# Editing a minibinder against a small primase-like protein

The target is the small primase-like protein from Thermoplasmatales archaeon E-plasma.

Target sequence: MQVPVLVEGNHDVEALREIGFKGHIIKINRGLSLDIFAEKIARNFPDVIILMDFDRKGKSIKERLVILLKSYGCNINGDLWDFIMKNYNIKSVEDIPWLVRKVLSDSEFGIKNRF

Starting binder: DEIEEIIKILKKVEELFEKFEEAIEKGDIEGLMEIKEEIKKIYPEFDRKVKRYIEELEKKGDKKELKKLKKIKKRIDKKMLLMYLYLFILFNDQ

This is the structural model for those sequences.
Amino acid sequence: MQVPVLVEGNHDVEALREIGFKGHIIKINRGLSLDIFAEKIARNFPDVIILMDFDRKGKSIKERLVILLKSYGCNINGDLWDFIMKNYNIKSVEDIPWLVRKVLSDSEFGIKNRF
Amino acid sequence: DEIEEIIKILKKVEELFEKFEEAIEKGDIEGLMEIKEEIKKIYPEFDRKVKRYIEELEKKGDKKELKKLKKIKKRIDKKMLLMYLYLFILFNDQ
Repeated sequence: MQVPVLVEGNHDVEALREIGFKGHIIKINRGLSLDIFAEKIARNFPDVIILMDFDRKGKSIKERLVILLKSYGCNINGDLWDFIMKNYNIKSVEDIPWLVRKVLSDSEFGIKNRF
Repeated sequence: DEIEEIIKILKKVEELFEKFEEAIEKGDIEGLMEIKEEIKKIYPEFDRKVKRYIEELEKKGDKKELKKLKKIKKRIDKKMLLMYLYLFILFNDQ
């Protein structure tokens, strides 16, 4: 079962493709209220990943989406977003490819070969 | 004492990351998820203890120990990020 990733915009989609994510990416639909958007997402997907930007606005959107999606019975995986938000100083999903390259260049962890 | 507790947790976390790499080599998807959950249970205590000890070392001005502790924290955080990135990509791979 594919778990879609919710992002804010086109540059976020490009960034995730750059790091090798091949799954389903859905942009927030600015023509709908977040409530209607969340309902449509939850109707089609039992699980989602949210990757909003790591600034105040992105955090606010994420918090609202989490509440709405849960109210419609959808499960949210926040592991990557939460860890980046807490431990790194990037502002945008667009910056993730840079973060990955920086971390990979300095790492001895065997997983490195998979990227 | 505090540093000994940090070293104990560090050893456990590093052992779990070694098992995570082994599970990748075996293609053991269920094992990957189980090991990730184990790391998630232990990491907060590691993170909290290290951050608290960093604050203490900054007050004392112990630059040598401070550098060592920050390097250890950074190494583990990189492994955490790479684990989450790997699972993020794997979980949705076509």

Nothing here is measured in an experiment; all structures and effects on binding are computational predictions.

## The edges of the interface

The first variant makes K68Y in the starting binder, which serves as the template (the best design so far). K68 sits on helix 3 and has no steady contact with the target. The edit is predicted to leave binding about the same. Tyrosine finds no partner either, so the position seems too remote to matter, and the template keeps its lysine.

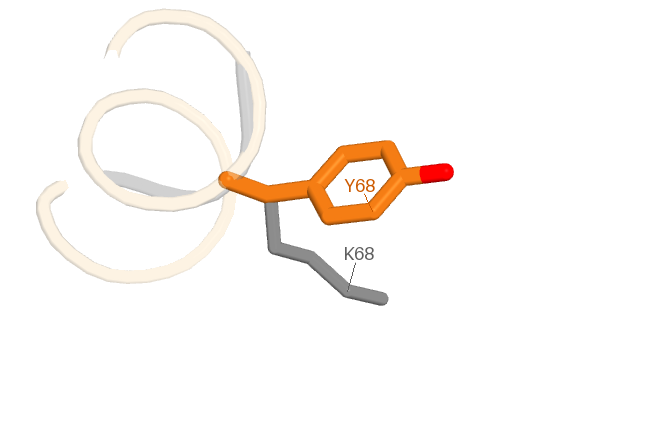
K68Y, with the old side chain in gray and the new one in orange; target residues, blue in the close-ups, are too distant to be drawn here. Only one of the repeated predictions is pictured each time, with dashes for its possible hydrogen bonds; the text counts only contacts that most of the models share.

E21D shortens an acidic side chain on binder helix 1 that only grazes target F109, G110 and I111. This is predicted to be tolerated, without any gain. Aspartate brushes target G110, I111 and R114, probably just trading one marginal set of contacts for another. E21 stays.

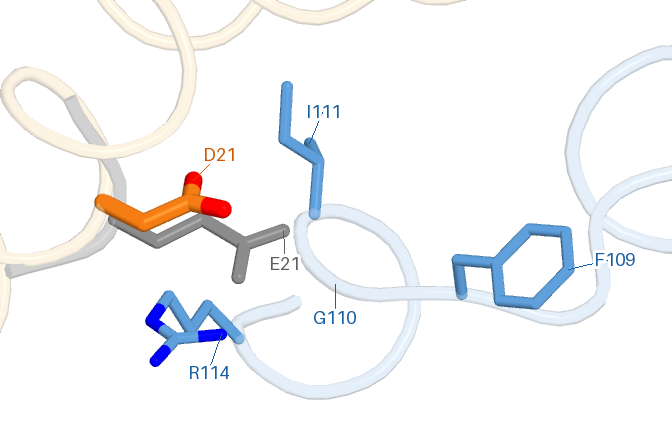
E21D beside target F109, G110, I111 and R114.

K73V replaces a helix 3 lysine that lightly touches target N87. The variant is predicted to bind far worse. The binder shifts, and V73 ends up against target R114 and F115. Binder Y43 and D47 find new polar partners, but K36 loses its salt bridge to target D79 and binder D77 leaves target F83. The new placement apparently fits less well, so the edit is dropped.

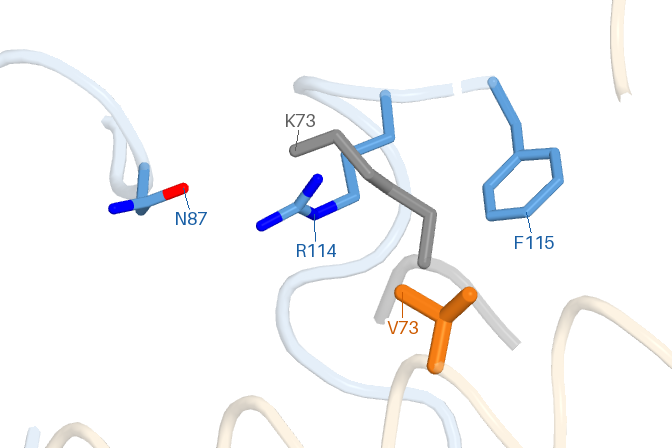
K73V with target N87, R114 and F115.

K40E reverses a charge on binder helix 2, where the lysine lies against target D79 and forms a salt bridge with it. Affinity is expected to stay about level. Glutamate puts like charges close together, which suggests that this bridge contributes little, perhaps because water screens it. The template is unchanged.

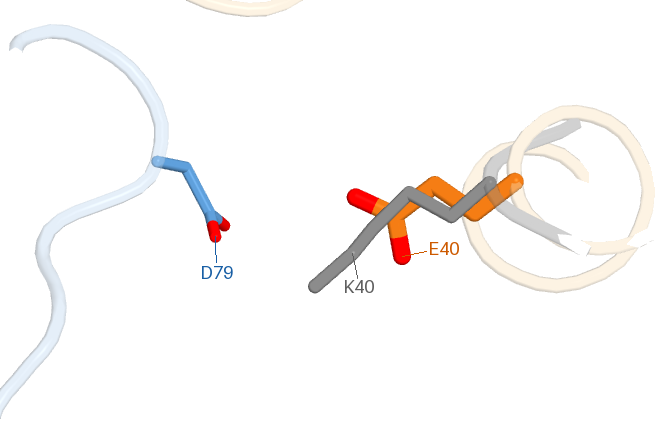
K40E next to target D79.

K73T returns to the binder lysine that grazes target N87. The result is a large predicted loss, and K73 is retained. Threonine meets target F115, and the binder shifts with the same gains and losses elsewhere as for valine. One replacement is polar and the other is not, but both are short and β-branched. That shape, which helices disfavor, or the missing lysine may be what changes the placement.

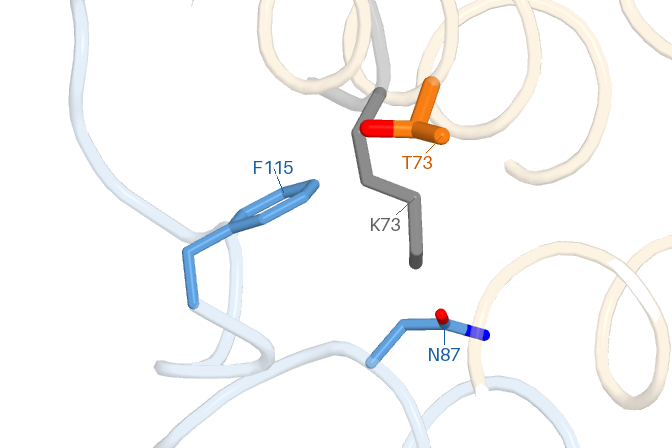
K73T with target N87 and F115.

D93N removes a charge from the binder's C-terminal loop, where aspartate makes only glancing contact with target K22. Predicted binding hardly changes. Asparagine hydrogen-bonds to the backbone of target G20 and K22 and rests against F21 and K22. These bonds may simply replace ones to water, and the edit is not carried forward.

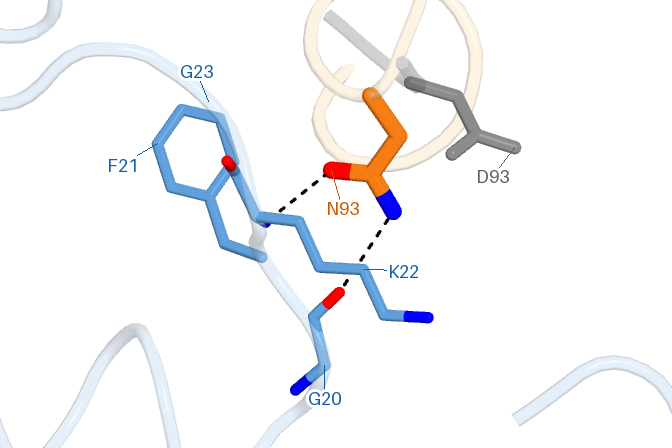
D93N beside target G20, F21, K22 and G23.

## The central face of helix 3

L81I swaps isomers at a binder position surrounded by target F83, I84, Y88, L99 and V103. The edit is predicted to impair binding severely. Isoleucine keeps most of these neighbors but no longer reaches L99. Binder K36 and K40 lose their bridges to target D79, while new hydrogen bonds form to target N87 and Y88. Branching closer to the backbone probably makes a poorer fit to this pocket, so leucine stays.

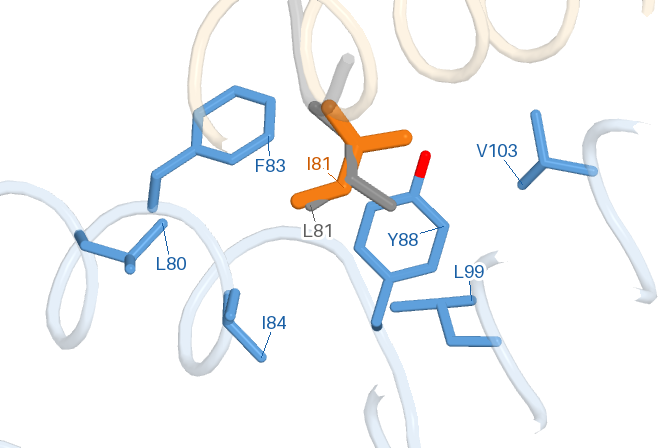
L81I among target L80, F83, I84, Y88, L99 and V103.

L85F enlarges a binder side chain that sits against target L80, V100 and F115. This variant is predicted to bind worse and is set aside. The ring keeps L80 and V100 and reaches I84 and I96, but gives up F115. Although it is hydrophobic like its surroundings, it may be too bulky or too flat for the space.

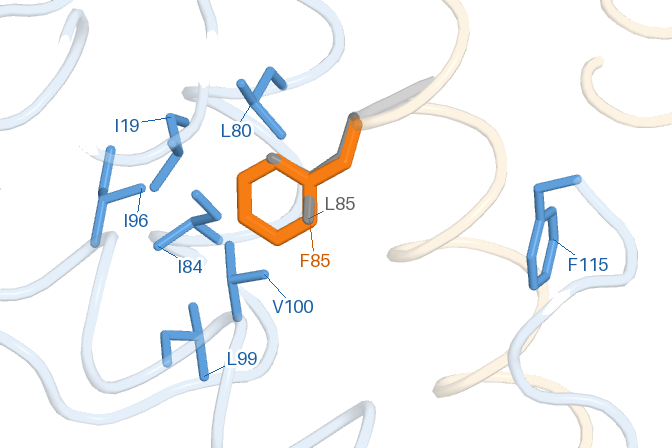
L85F with target I19, L80, I84, I96, L99, V100 and F115.

M83F changes a binder methionine that just brushes target I111. The edit is expected to reduce affinity and is not kept. Phenylalanine makes no steady target contact, while binder Y86 loses target F115, and binder K36 and K40 lose contacts with target D79. The effect looks indirect, possibly through the packing of the binder's own helices.

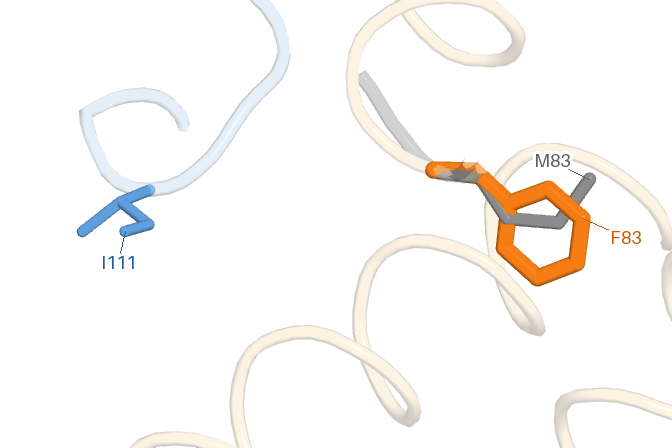
M83F near target I111.

Y84M replaces a binder tyrosine lying against target D79, L80 and F83. It is predicted to improve binding, and this variant becomes the template. Methionine holds on to L80 and F83 and leaves D79. Elsewhere, binder I89 gains target I19 and F21, and the backbone of binder D77 hydrogen-bonds to target Y88. A slimmer, flexible side chain plausibly lets the helix settle more closely. The gain comes even though binder L85 loses target V100 and the bridge from binder K36 to target D79 breaks.

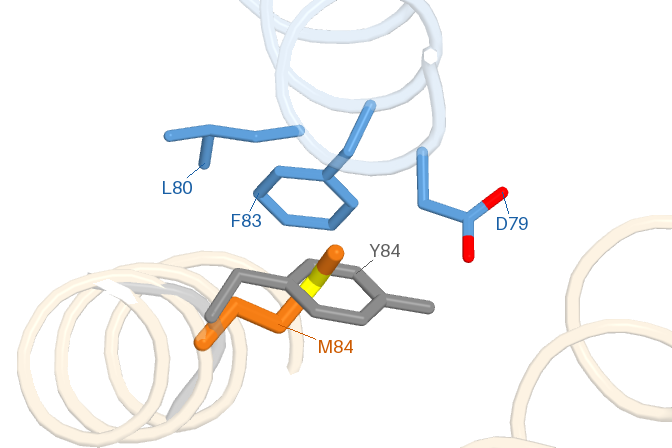
Y84M with target D79, L80 and F83.

D77T alters a binder aspartate that now touches target N87 and bonds through its backbone to target Y88. The edit is predicted to be advantageous, so it joins Y84M in the template. Threonine preserves both interactions and adds contact with target F83. Binder K78 also settles against target D106, L85 reaches target I96, and D93 bonds to the backbone of target K22, although binder I24 loses target I111. An uncharged side chain with a methyl group likely suits the neighboring aromatic ring better than a carboxylate does.

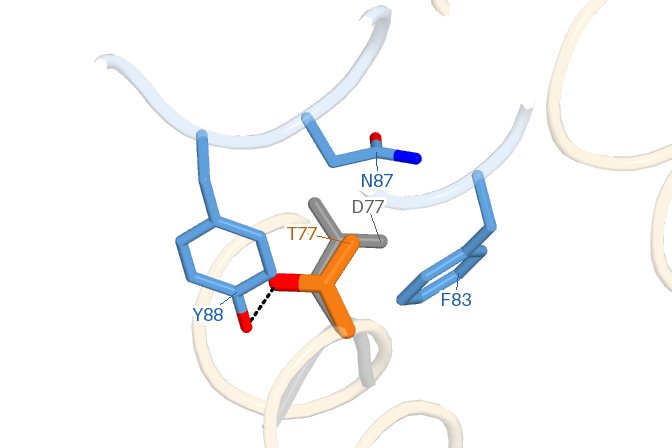
D77T with target F83, N87 and Y88.

## The central face and its flanks

K68Y is now tried in this template, where the binder lysine still has no steady target partner. No real change in binding is predicted. Tyrosine again stays clear of the target, as expected for a position outside the interface, and it is not adopted.

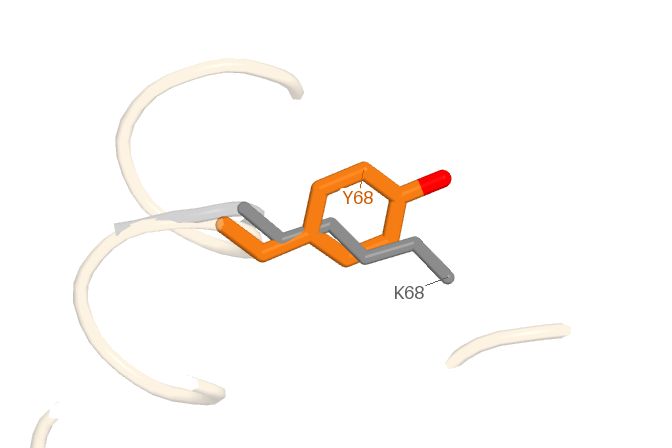
K68Y, with no target residue near enough to be drawn.

L85I changes the branching of a binder leucine that currently contacts target L80, I96 and F115. The swap is predicted to be tolerated, with no advantage, so L85 remains. Isoleucine keeps L80 and F115 and exchanges I96 for V100, while binder K78 and D93 give up some contact with the target. This site seems to accept either aliphatic shape of this size, unlike binder position 81.

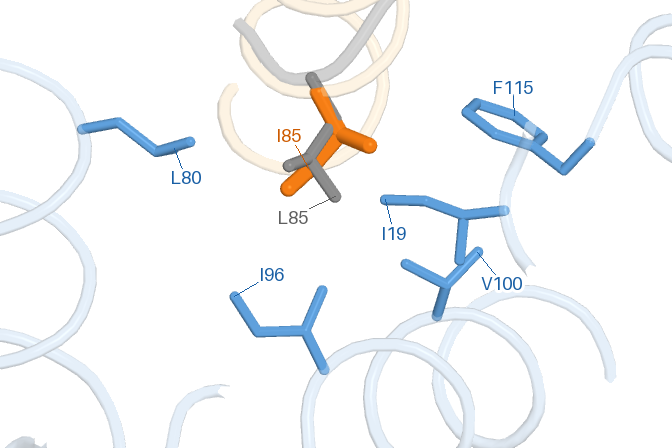
L85I with target I19, L80, I96, V100 and F115.

F20I removes a ring on binder helix 1 that leans on target I111. The variant is predicted to bind about as well as the template, which stays as it is. Isoleucine has no steady target contact, and binder F17 loses target F109, among other changes. Meanwhile binder E21 forms a salt bridge to target R114, and binder E25 to target K112 and R114, which may offset the losses.

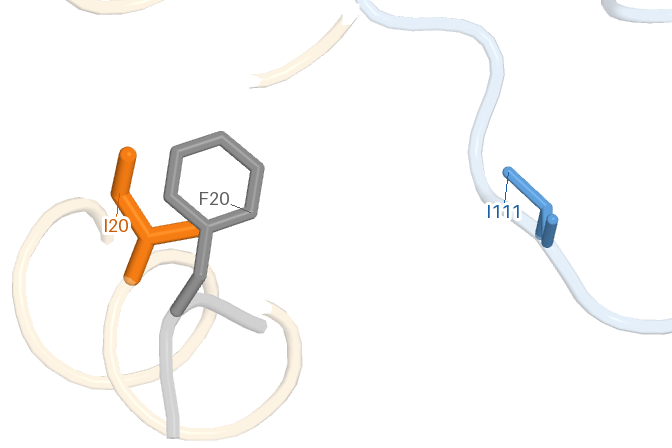
F20I beside target I111.

Y43T shrinks a residue on binder helix 2 that rests on target F83 and hydrogen-bonds to target N87. The predicted effect is neutral. Threonine makes no steady contact with the target; binder T77 gains packing against target Y88, and binder F17 loses target I111. The tyrosine's interactions therefore look dispensable, though the template keeps it.

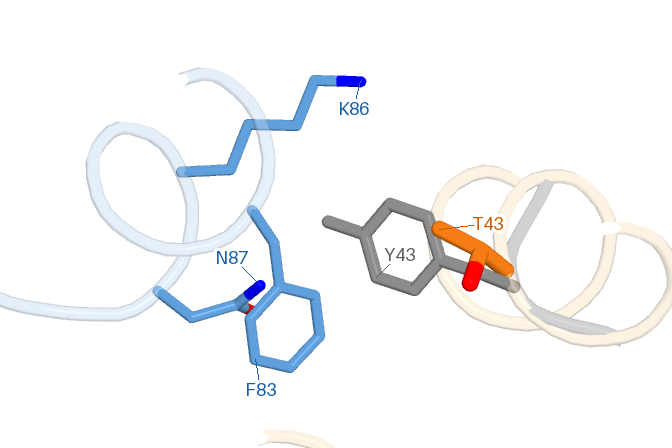
Y43T with target F83, K86 and N87.

## Along helix 3, from K78 to I89

I89F puts a ring at the binder position that touches target I19, F21 and F115. It is predicted to be very damaging and is discarded. Phenylalanine retains I19 and F21 but loses F115. Its neighbors suffer too: binder M84, L85 and F88 lose target L80, I96 and L51, respectively. The likely explanation is that the extra bulk props the helix away from the surface.

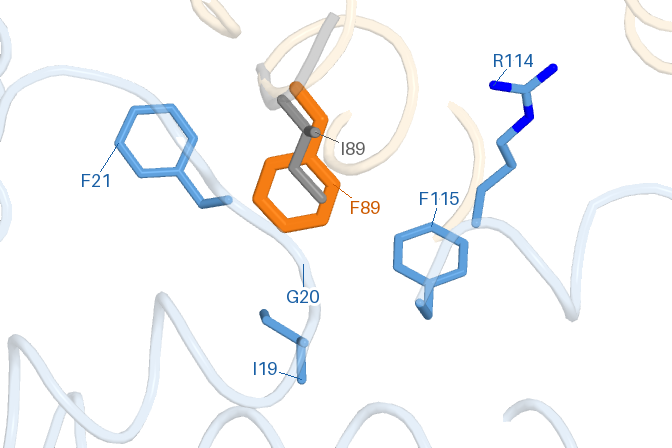
I89F with target I19, G20, F21, R114 and F115.

F88N substitutes a small amide for the binder ring nestled among target V5, F21, I49, L51 and L80. The outcome is a predicted loss, and F88 stays. Asparagine hydrogen-bonds to target N77 but makes none of the ring's hydrophobic contacts. Some packing appears elsewhere, while binder L82, L85 and Y86 lose target I111, I96 and R114, respectively. A hydrogen bond is probably poor compensation for vacating a nonpolar pocket.

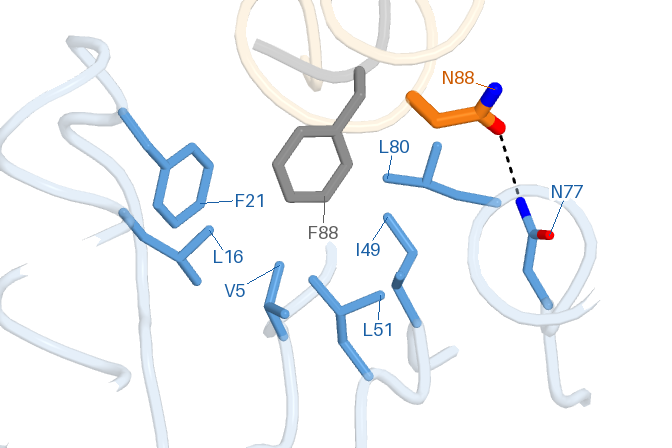
F88N with target V5, L16, F21, I49, L51, N77 and L80.

K78L replaces a binder lysine that runs along target V103 and D106 and forms a salt bridge with D106. This edit is expected to reduce affinity sharply, so it is not taken up. Leucine touches V103 and F109 but cannot pair with the aspartate. Binder L81, L85 and N92 also lose target I84, I96 and I49, respectively. Lysine seems to fit because its hydrocarbon stem covers the valine while its tip meets the charge.

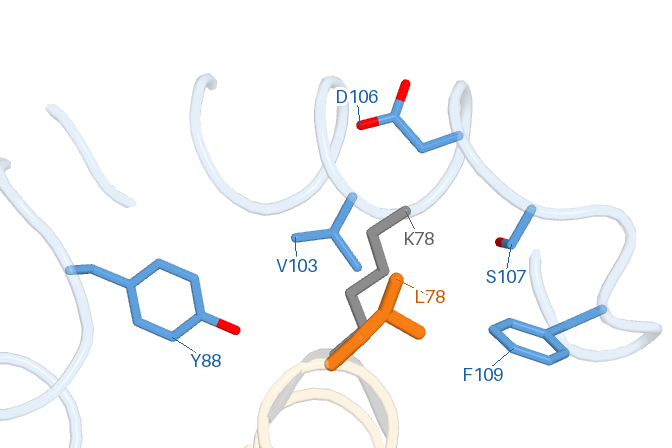
K78L with target Y88, V103, D106, S107 and F109.

L85Q introduces a polar group where the binder leucine meets target L80, I96 and F115. The variant is predicted to bind much worse, and the template stands. Glutamine touches only target V100. Binder L81 trades target I84 for V103, and binder F17 and F20 both lose target I111. Burying an amide among hydrocarbons is probably costly. Together with the phenylalanine and isoleucine variants, this points to a site that needs a medium-sized aliphatic residue.

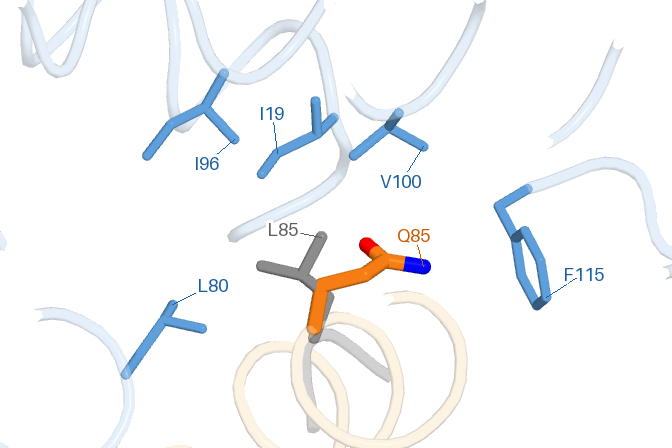
L85Q with target I19, L80, I96, V100 and F115.

## The complete interface

The best design overall carries Y84M and D77T. It is predicted to bind far better than the starting binder, and its interface is modelled with confidence.

Final binder: DEIEEIIKILKKVEELFEKFEEAIEKGDIEGLMEIKEEIKKIYPEFDRKVKRYIEELEKKGDKKELKKLKKIKKRITKKMLLMMLYLFILFNDQ

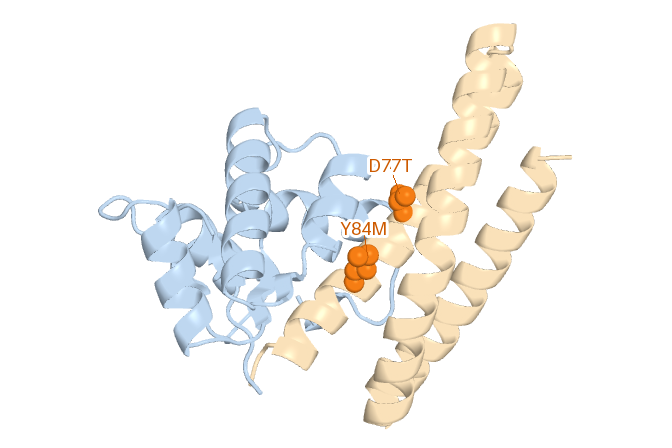
The whole final complex, with the target in pale blue, the binder in pale orange and the side chains that differ from the start as orange spheres.

## What this target wants from a binder

The predictions favor a helix that lays well-fitted hydrophobic side chains along the target's nonpolar surface. On binder helix 3, that means leucine at 81 reaching target L99, leucine or isoleucine at 85 against target L80 and F115, phenylalanine at 88 in the pocket around target V5, I49 and L51, and isoleucine at 89 against target I19, F21 and F115. Binder L82 and Y86 also contact the target's C-terminal stretch, but neither is varied here.

Beside target F83, the predictions prefer methionine to tyrosine at binder position 84 and threonine to aspartate at 77. They also favor keeping binder K78, paired with target D106. The salt bridges to target D79 appear much less important, and the edits tried at binder positions 20, 21, 40, 43, 68 and 93 make little predicted difference.

The changes to avoid, on these predictions, are phenylalanine at binder positions 83, 85 and 89, polar amides at 85 and 88, isoleucine at 81, leucine at 78, and short β-branched residues at 73. Positions 73 and 83 hardly touch the target, yet they appear to influence how the rest of the binder sits against it.